Editing a nanobody against a winged helix-turn-helix regulator

The target is a winged helix-turn-helix transcriptional regulator from the Terrabacteria group.

Target sequence: MDYGTCAAVCNVLSDATRLKIVDMLSCEEMCACDLLEHLEISQSTLSYHMKALTSCGLVLGEKQGPWMRYHLDTTRFEELARYIGHLSMEKEDCICEAAKRNCADSIKVNEQMEEKK

Starting nanobody: QVQLVETGGGLVQAGGSLRLSCATSGFTSGRFIAGWYRQAPGKERELVASIFSNGVPIYADSVKGRFTISRDNAKNTISLEMNSLKPDDTAVYYCNILDFDEEGEENWGQGTQVTVSS

Predicted structure:
């Protein structure tokens, strides 16, 4: 996983209803009717949310008889969770280590502004 | 009003290539997913590939390594380059755009037929 992919998936998760759907699916596979009953939303609104979730690969849908059933891709979710956790962790190969720089660059940027003007 | 026009379908022999194009107009969102879907006779419409507004693509397992989705924001087009085509890829292909910030009306095109002969 990389910055771009993580950002894209986070955009999909930046919605309270979609977060609730993910939480519900963590308990068990659900059909569209089960989701509608618990969410108190219209079928068209659910279809919109499920398109977003399936389009980023977090949720998988399959036809089972006349019904759509949905389940989480738990492997992809674990990968996301590990990646986000890793971003906040202290690590030997951090992005700043290769440049041998620290957060004081904001002070240096202020000093350099006079040179560029 | 978003308008979608799919082109580039046709008849091709197995192992061949096609390039589908989706012309978009009236769409100005900065946060979206664009996607290509396909529907074979007697089957449900399925996602083939999607591309996020930041340029990140995601592919169905059945097409990984063979298909490439891309978007040209300047030309307002979403393209699907299809290589190593198989008879199982025979379907009507549709493009769609989903706005992250606002639920809107469905943005389906008319579709373009892809037929892969053995």
């Amino acid at each position: 996983m990389d910055y771009g992919t993580c950002a894209a998936v986070c955009n999909v998760l930046s919605d309270a209803t979609r977060l609730k759907i993910v939480d519900m699916l963590s308990c068990e596979e659900m059909c569209a009717c089960d989701l509608l009953e618990h969410l108190e939303i219209s079928q068209s609104t659910l279809s919109y949310h499920m398109k977003a979730l399936t389009s980023c690969g977090l949720v998988l849908g399959e036809k089972q008889g006349p019904w759509m059933r949905y389940h989480l891709d738990t492997t992809r979710f674990e990968e996301l969770a590990r990646y986000i956790g890793h971003l906040s962790m202290e690590k030997e190969d951090c992005i700043c280590e290769a440049a041998k720089r620290n957060c004081a660059d904001s002070i240096k940027v202020n000093e350099q502004m006079e040179e560029k003007k | 009003q978003v308008q979608l026009v799919e082109t580039g379908g046709g008849l091709v022999q197995a192992g061949g290539s096609l390039r589908l194009s989706c012309a978009t107009s009236g769409f100005t969102s900065g946060r979206f997913i664009a996607g290509w879907y396909r529907q074979a006779p007697g089957k449900e419409r399925e996602l083939v590939a999607s591309i996020f507004s930041n340029g990140v693509p995601i592919y169905a397992d059945s097409v990984k390594g063979r298909f490439t989705i891309s978007r040209d924001n300047a030309k307002n087009t979403i393209s699907l380059e299809m290589n190593s085509l198989k008879p199982d890829d025979t379907a009507v292909y549709y493009c769609n755009i989903l706005d992250f910030d606002e639920e809107g009306e469905e943005n389906w095109g008319q579709g373009t037929q892809v037929t892969v002969s053995s």

Every structure and binding outcome here comes from a structure prediction model, and none has been measured in an assay.

The first round makes two edits to the binder, I to R at position 33 in CDR1 and F to Y at position 52 in CDR2. The starting nanobody cannot be placed reliably on the target, so neither old residue has known contacts. The predicted effect of the pair is that binding gets weaker. The variant's placement is also uncertain, leaving no structural explanation, and the starting nanobody remains the parent sequence.

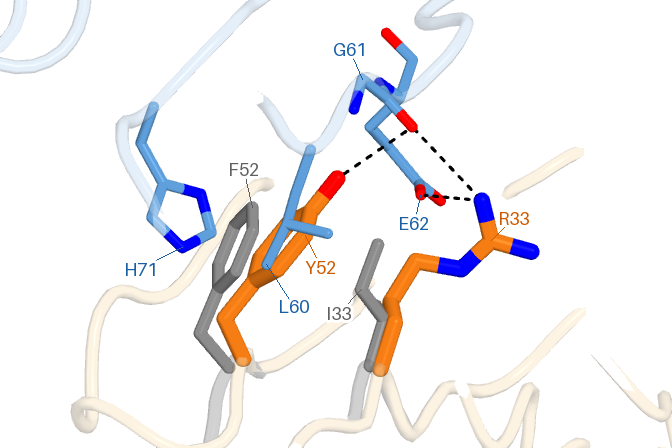
I to R at 33 and F to Y at 52 near target L60, G61, E62 and H71, with the old binder laid onto the new pose, old side chains gray, new ones orange and target residues blue. Each close-up shows one of several predicted models, with close polar atoms joined by dashes; some don't hold up in repeat predictions, and the text doesn't count them.

Round two changes N to E at position 54 in CDR2, where the asparagine has no established partner. With this edit, the binder is predicted to bind worse. It still has no dependable pose to show what the added negative charge meets, and the edit is dropped.

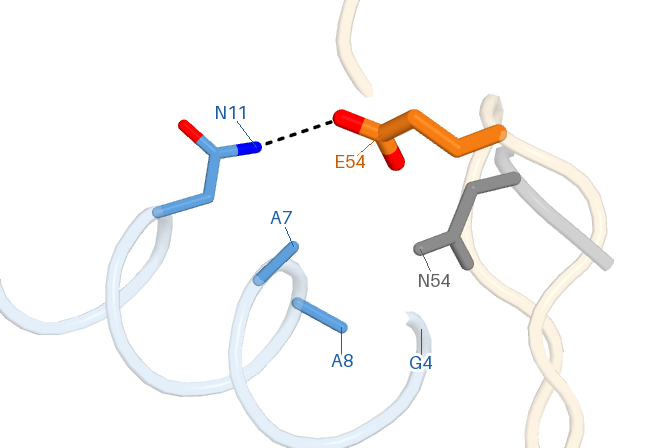
N to E at 54, with target G4, A7, A8 and N11.

Round three changes I to Y at position 58, another CDR2 residue with unknown contacts. Compared with the parent sequence, the variant's predicted binding is better. A defined pose now emerges, with the tyrosine against target S55, C56 and G57. A broad aromatic ring may cover these small residues better than branched isoleucine does. This variant becomes the parent sequence.

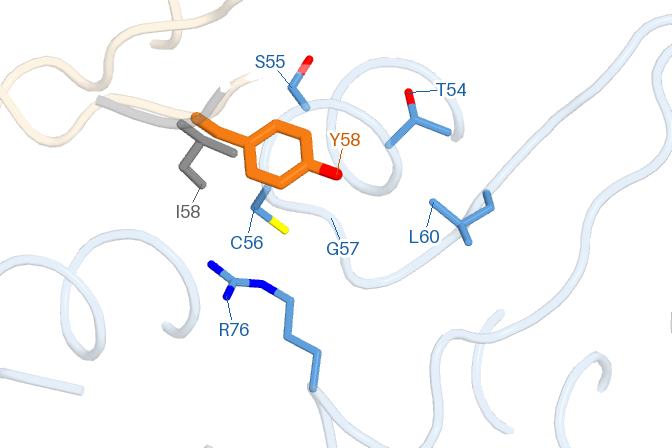
I to Y at 58, with target S55, C56, G57 and R76.

Round four combines R to A at position 31 in CDR1 with D to M at position 99 in CDR3. The arginine hydrogen-bonds to target N11, and the aspartate's backbone to target Y48. Binding is predicted to get much weaker as a result. The defined pose is lost, and both edits are discarded. Alanine cannot replace arginine's side-chain bond, and methionine may reshape the loop, but their effects cannot be separated.

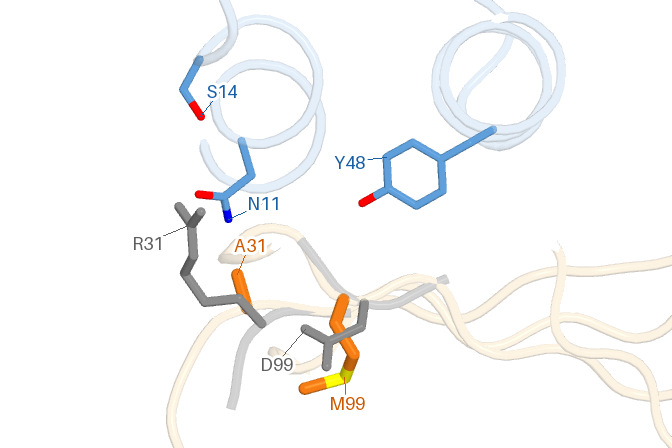
R to A at 31 and D to M at 99, with target N11, S14 and Y48.

Round five changes only D to W at position 99, the residue whose backbone bonds to target Y48. If this edit is made, the binder is expected to bind worse. Again it finds no reliable placement, so aspartate stays. Since both replacements tried here are larger and uncharged, the small acidic side chain may help hold the loop in shape.

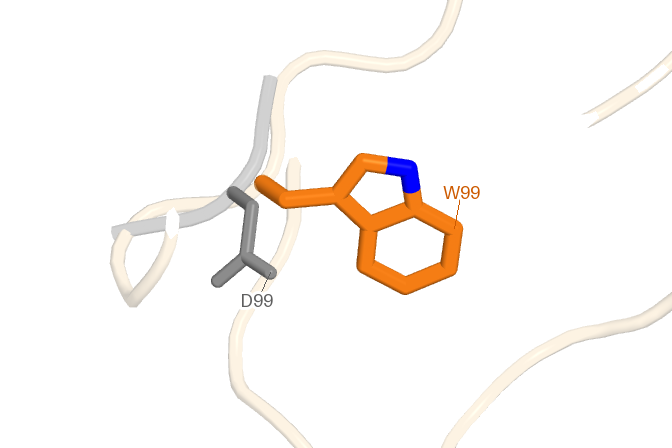
D to W at 99, with no target residue close enough to draw.

Round six makes two CDR3 edits, L to Y at position 98 and G to D at position 104. The leucine rests against target Y48, K51 and A52, while the glycine has no lasting contact. Set against the parent sequence, predicted binding is about equivalent. The tyrosine keeps those neighbors and hydrogen-bonds to target R18, and the aspartate finds no steady partner.

Elsewhere, binder N96 gains a hydrogen bond to target K51, but binder E106 loses its salt bridge to that lysine, and binder Y58 and F100 lose their packing with target S55 and R18, respectively. Gains and losses plausibly cancel, and neither edit is kept.

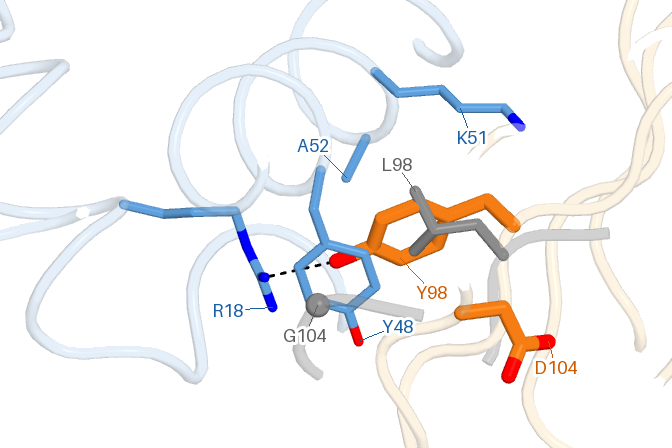
L to Y at 98 and G to D at 104, with target R18, Y48, K51 and A52.

Round seven changes S to Y at position 50 and F to M at position 52, both in CDR2. The serine hydrogen-bonds to the backbone of target S55, and the phenylalanine lies against target A8, V12 and C56. The predicted result is that binding gets far weaker. The variant cannot be placed with confidence and is set aside. Tyrosine may be too bulky for the serine's place, methionine may cover the nonpolar patch less well than a ring, or both.

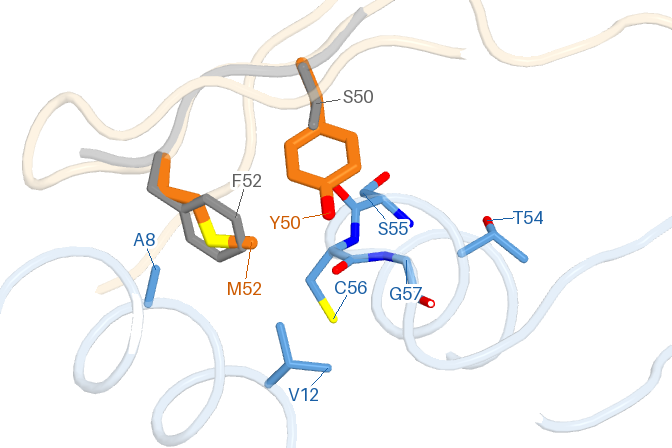
S to Y at 50 and F to M at 52, laid onto the earlier pose, with target A8, V12, S55 and C56.

Round eight changes V to T at position 56 and Y to F at position 58, also in CDR2. The valine touches target G4, T5 and A8, and the tyrosine touches target S55, C56 and G57. With these edits, the binder is predicted to bind better. Threonine, similar to valine in shape, keeps its packing and adds a hydrogen bond to the backbone of target G4. The ring, now without a hydroxyl, settles against target T5, A8, V9 and C56, a largely nonpolar surface. Either change could account for the gain, and both enter the parent sequence.

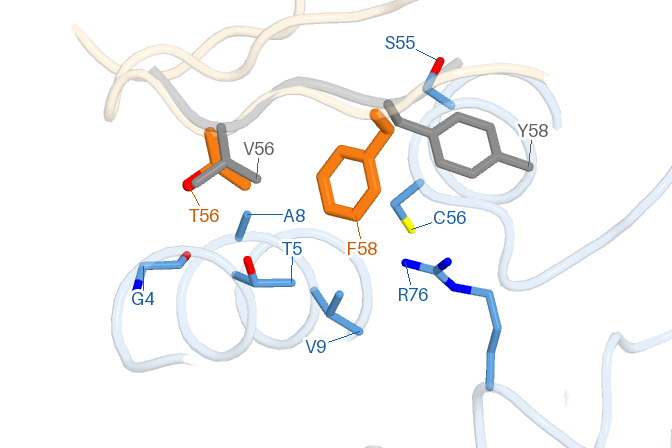
V to T at 56 and Y to F at 58, with target G4, T5, A8, V9 and C56.

Round nine pairs F to Y at position 58 with E to D at position 106 in CDR3. The phenylalanine occupies the surface just described, and the glutamate forms a salt bridge with target K51. The variant's computed binding is judged about equal to that of the parent sequence, which stays. Tyrosine shifts to target C56, G57 and R76, and the shorter acid still reaches the lysine. Unless the edits offset each other, either ring and either acid seem acceptable.

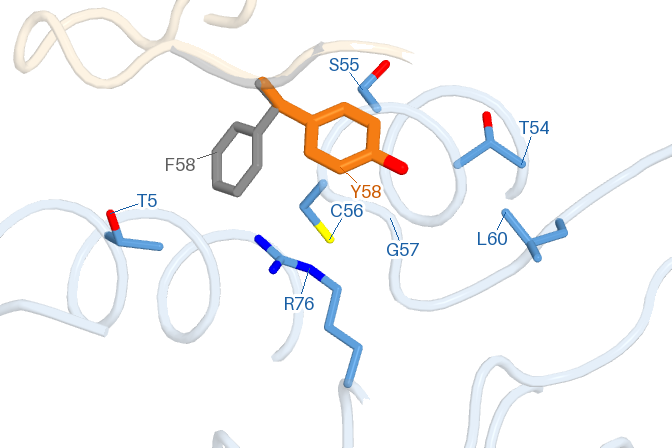
F to Y at 58, with target T5, C56, G57 and R76.

Round ten changes E to V at position 103 in CDR3. The glutamate hydrogen-bonds to target T45 and leans against both T45 and Y48. The predicted effect is that binding gets weaker. Valine retains only the contact with target Y48, and a bond from binder N96 to target K51 also disappears. A short, nonpolar side chain cannot hydrogen-bond to threonine, which may explain the cost. Glutamate stays.

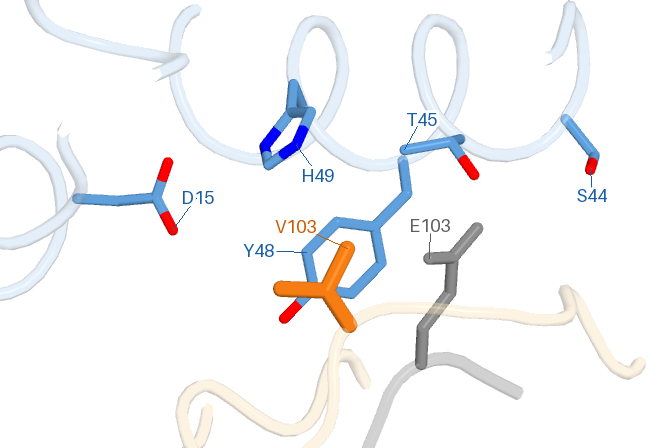
E to V at 103, with target D15, S44, T45 and Y48.

Round eleven changes E to N at position 105, a CDR3 residue with no consistent target contact. If this edit is made, the binder is expected to bind about equally well. The asparagine only grazes target Y48. Binder E103 leaves target T45 and sits near the like-charged target D15, while target K51 trades its bond with binder N96 for packing with binder E106. These shifts carry no clear cost, so the T45 bond may not be all that E103 offers. The edit is not kept.

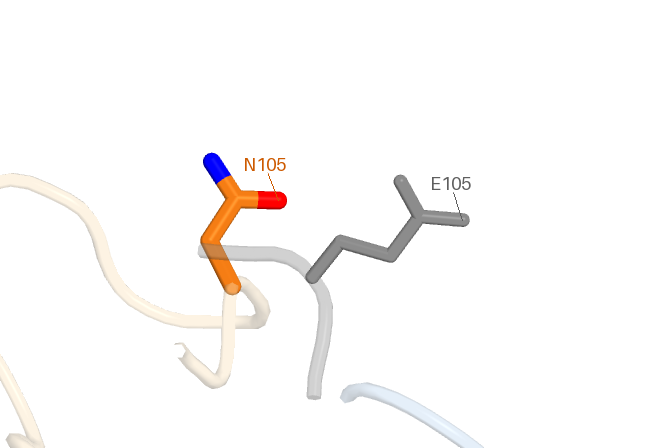
E to N at 105, with no target residue near enough to show.

Round twelve changes F to L at position 100 in CDR3, where the ring sits against target N11 and V12. Judged against the parent sequence, the variant's predicted binding is far better. Yet leucine makes only glancing contact with target N11, R18, Y48 and A52, so the contacts do not explain a gain this large. Perhaps a smaller hydrophobic side chain lets the loop seat more comfortably. The edit joins the parent sequence.

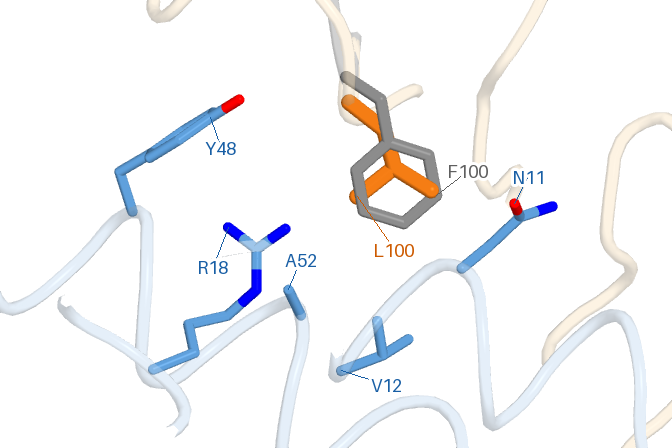
F to L at 100, with target N11, V12, R18, Y48 and A52.

Round thirteen tries E to N at position 105 on the new parent sequence, where the glutamate still lacks a steady partner. The expected effect is that binding gets neither stronger nor weaker. Asparagine finds no partner either, though the backbone of binder L100 gains a hydrogen bond to target Y48. Position 105 appears peripheral, and the parent sequence is unchanged.

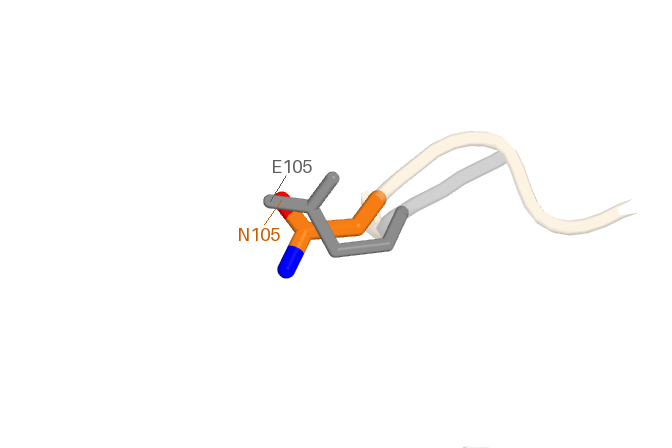
E to N at 105, again with no target residue within drawing range.

Round fourteen changes L to G at position 100, where leucine brushes target N11, R18, Y48 and A52. With glycine there, the binder is predicted to bind far worse. Only a faint contact with target Y48 remains. Binder E106 gains a bond to target S47, but binder I33 loses its packing with target S55, and binder E103 loses a bond to target T45. Leucine is retained. It may fill space and steady the loop in a way that flexible glycine cannot.

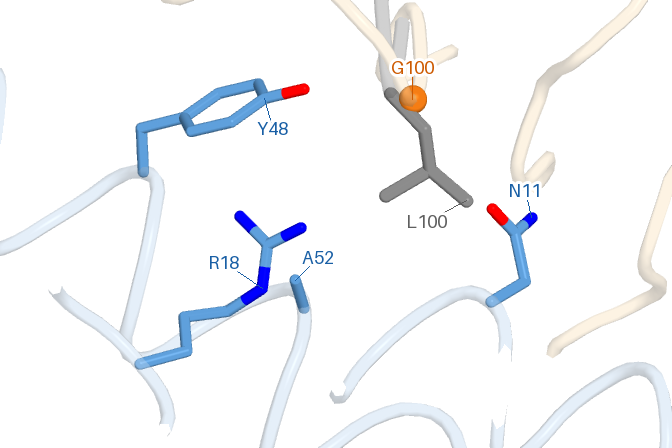
L to G at 100, with target N11, R18, Y48 and A52.

Round fifteen returns to E to V at position 103. The glutamate now hydrogen-bonds to both the backbone and side chain of target T45, and packs against T45 and Y48. Compared with the parent sequence, the variant's modelled binding is worse. Valine keeps both packing partners but neither bond, suggesting that polarity matters here. New contacts from binder E106 to target S47 and K51 apparently do not compensate, and the edit is dropped.

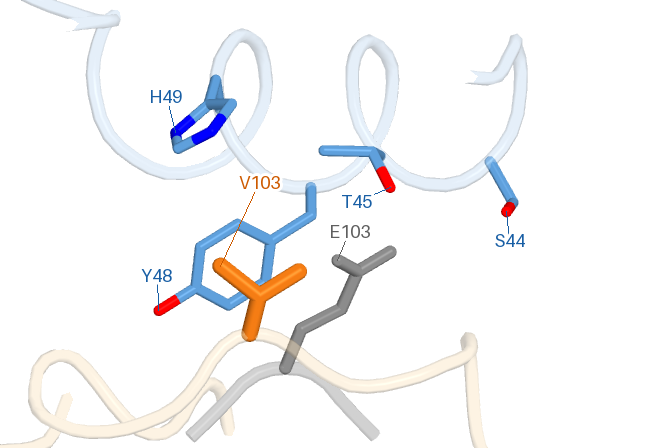
E to V at 103, with target S44, T45, Y48 and H49.

Round sixteen combines F to Y at position 58 with E to V at position 103. The phenylalanine touches target T5, A8, V9 and C56, and the glutamate engages target T45 and Y48. The predicted effect is that binding weakens. Tyrosine again moves to target C56, G57 and R76, while valine touches only target Y48. Valine is the likelier cause, since it lowers predicted binding on its own. Neither edit is carried forward.

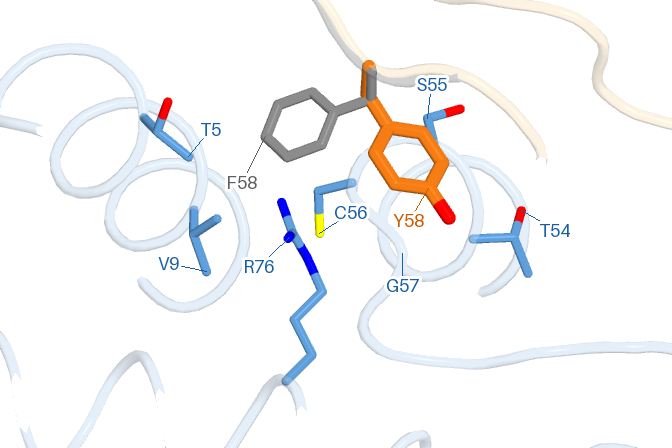
F to Y at 58, with target T5, V9, C56, G57 and R76.

The best design overall comes from round twelve and differs from the start by V to T at position 56, I to F at position 58 and F to L at position 100. Its predicted binding is far better than the starting nanobody's, with moderate confidence in the modelled interface.

Final sequence: QVQLVETGGGLVQAGGSLRLSCATSGFTSGRFIAGWYRQAPGKERELVASIFSNGTPFYADSVKGRFTISRDNAKNTISLEMNSLKPDDTAVYYCNILDLDEEGEENWGQGTQVTVSS

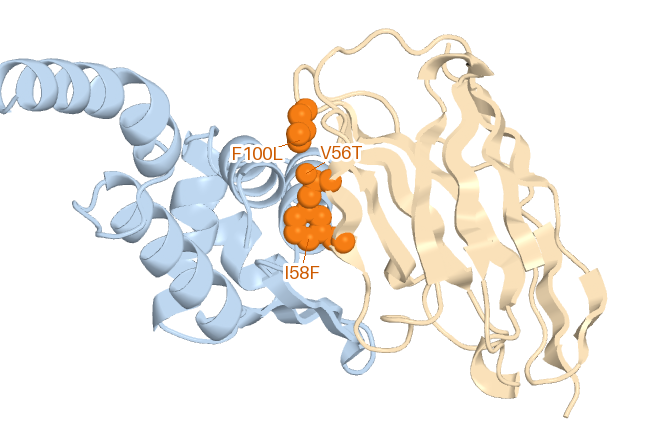
The whole final complex, with the target pale blue, the binder pale orange and side chains that differ from the start as orange spheres.

Against this target, the predictions favor a CDR2 that covers the surface around target A8, V9, V12 and C56 with aromatic rings. Binder position 58 does better with tyrosine than isoleucine, and phenylalanine appears comparable to tyrosine. Binder F52 adds packing, while the small polar S50 and T56 bond to the target's backbone, although these residues are tested only in paired edits. The same caution applies to binder R31, which reaches target N11 and S14.

In CDR3, the predictions favor a medium-sized hydrophobic residue at 100, with leucine well ahead of phenylalanine and glycine. They also favor aspartate at 99 and glutamate at 103, beside target Y48 and T45. Leucine or tyrosine at 98 seems able to cover target Y48, K51 and A52, and either acid at 106 can pair with that lysine. The single edits to avoid are glutamate at 54, tryptophan at 99, glycine at 100 and valine at 103. The pairs to avoid are arginine at 33 with tyrosine at 52, alanine at 31 with methionine at 99, and tyrosine at 50 with methionine at 52.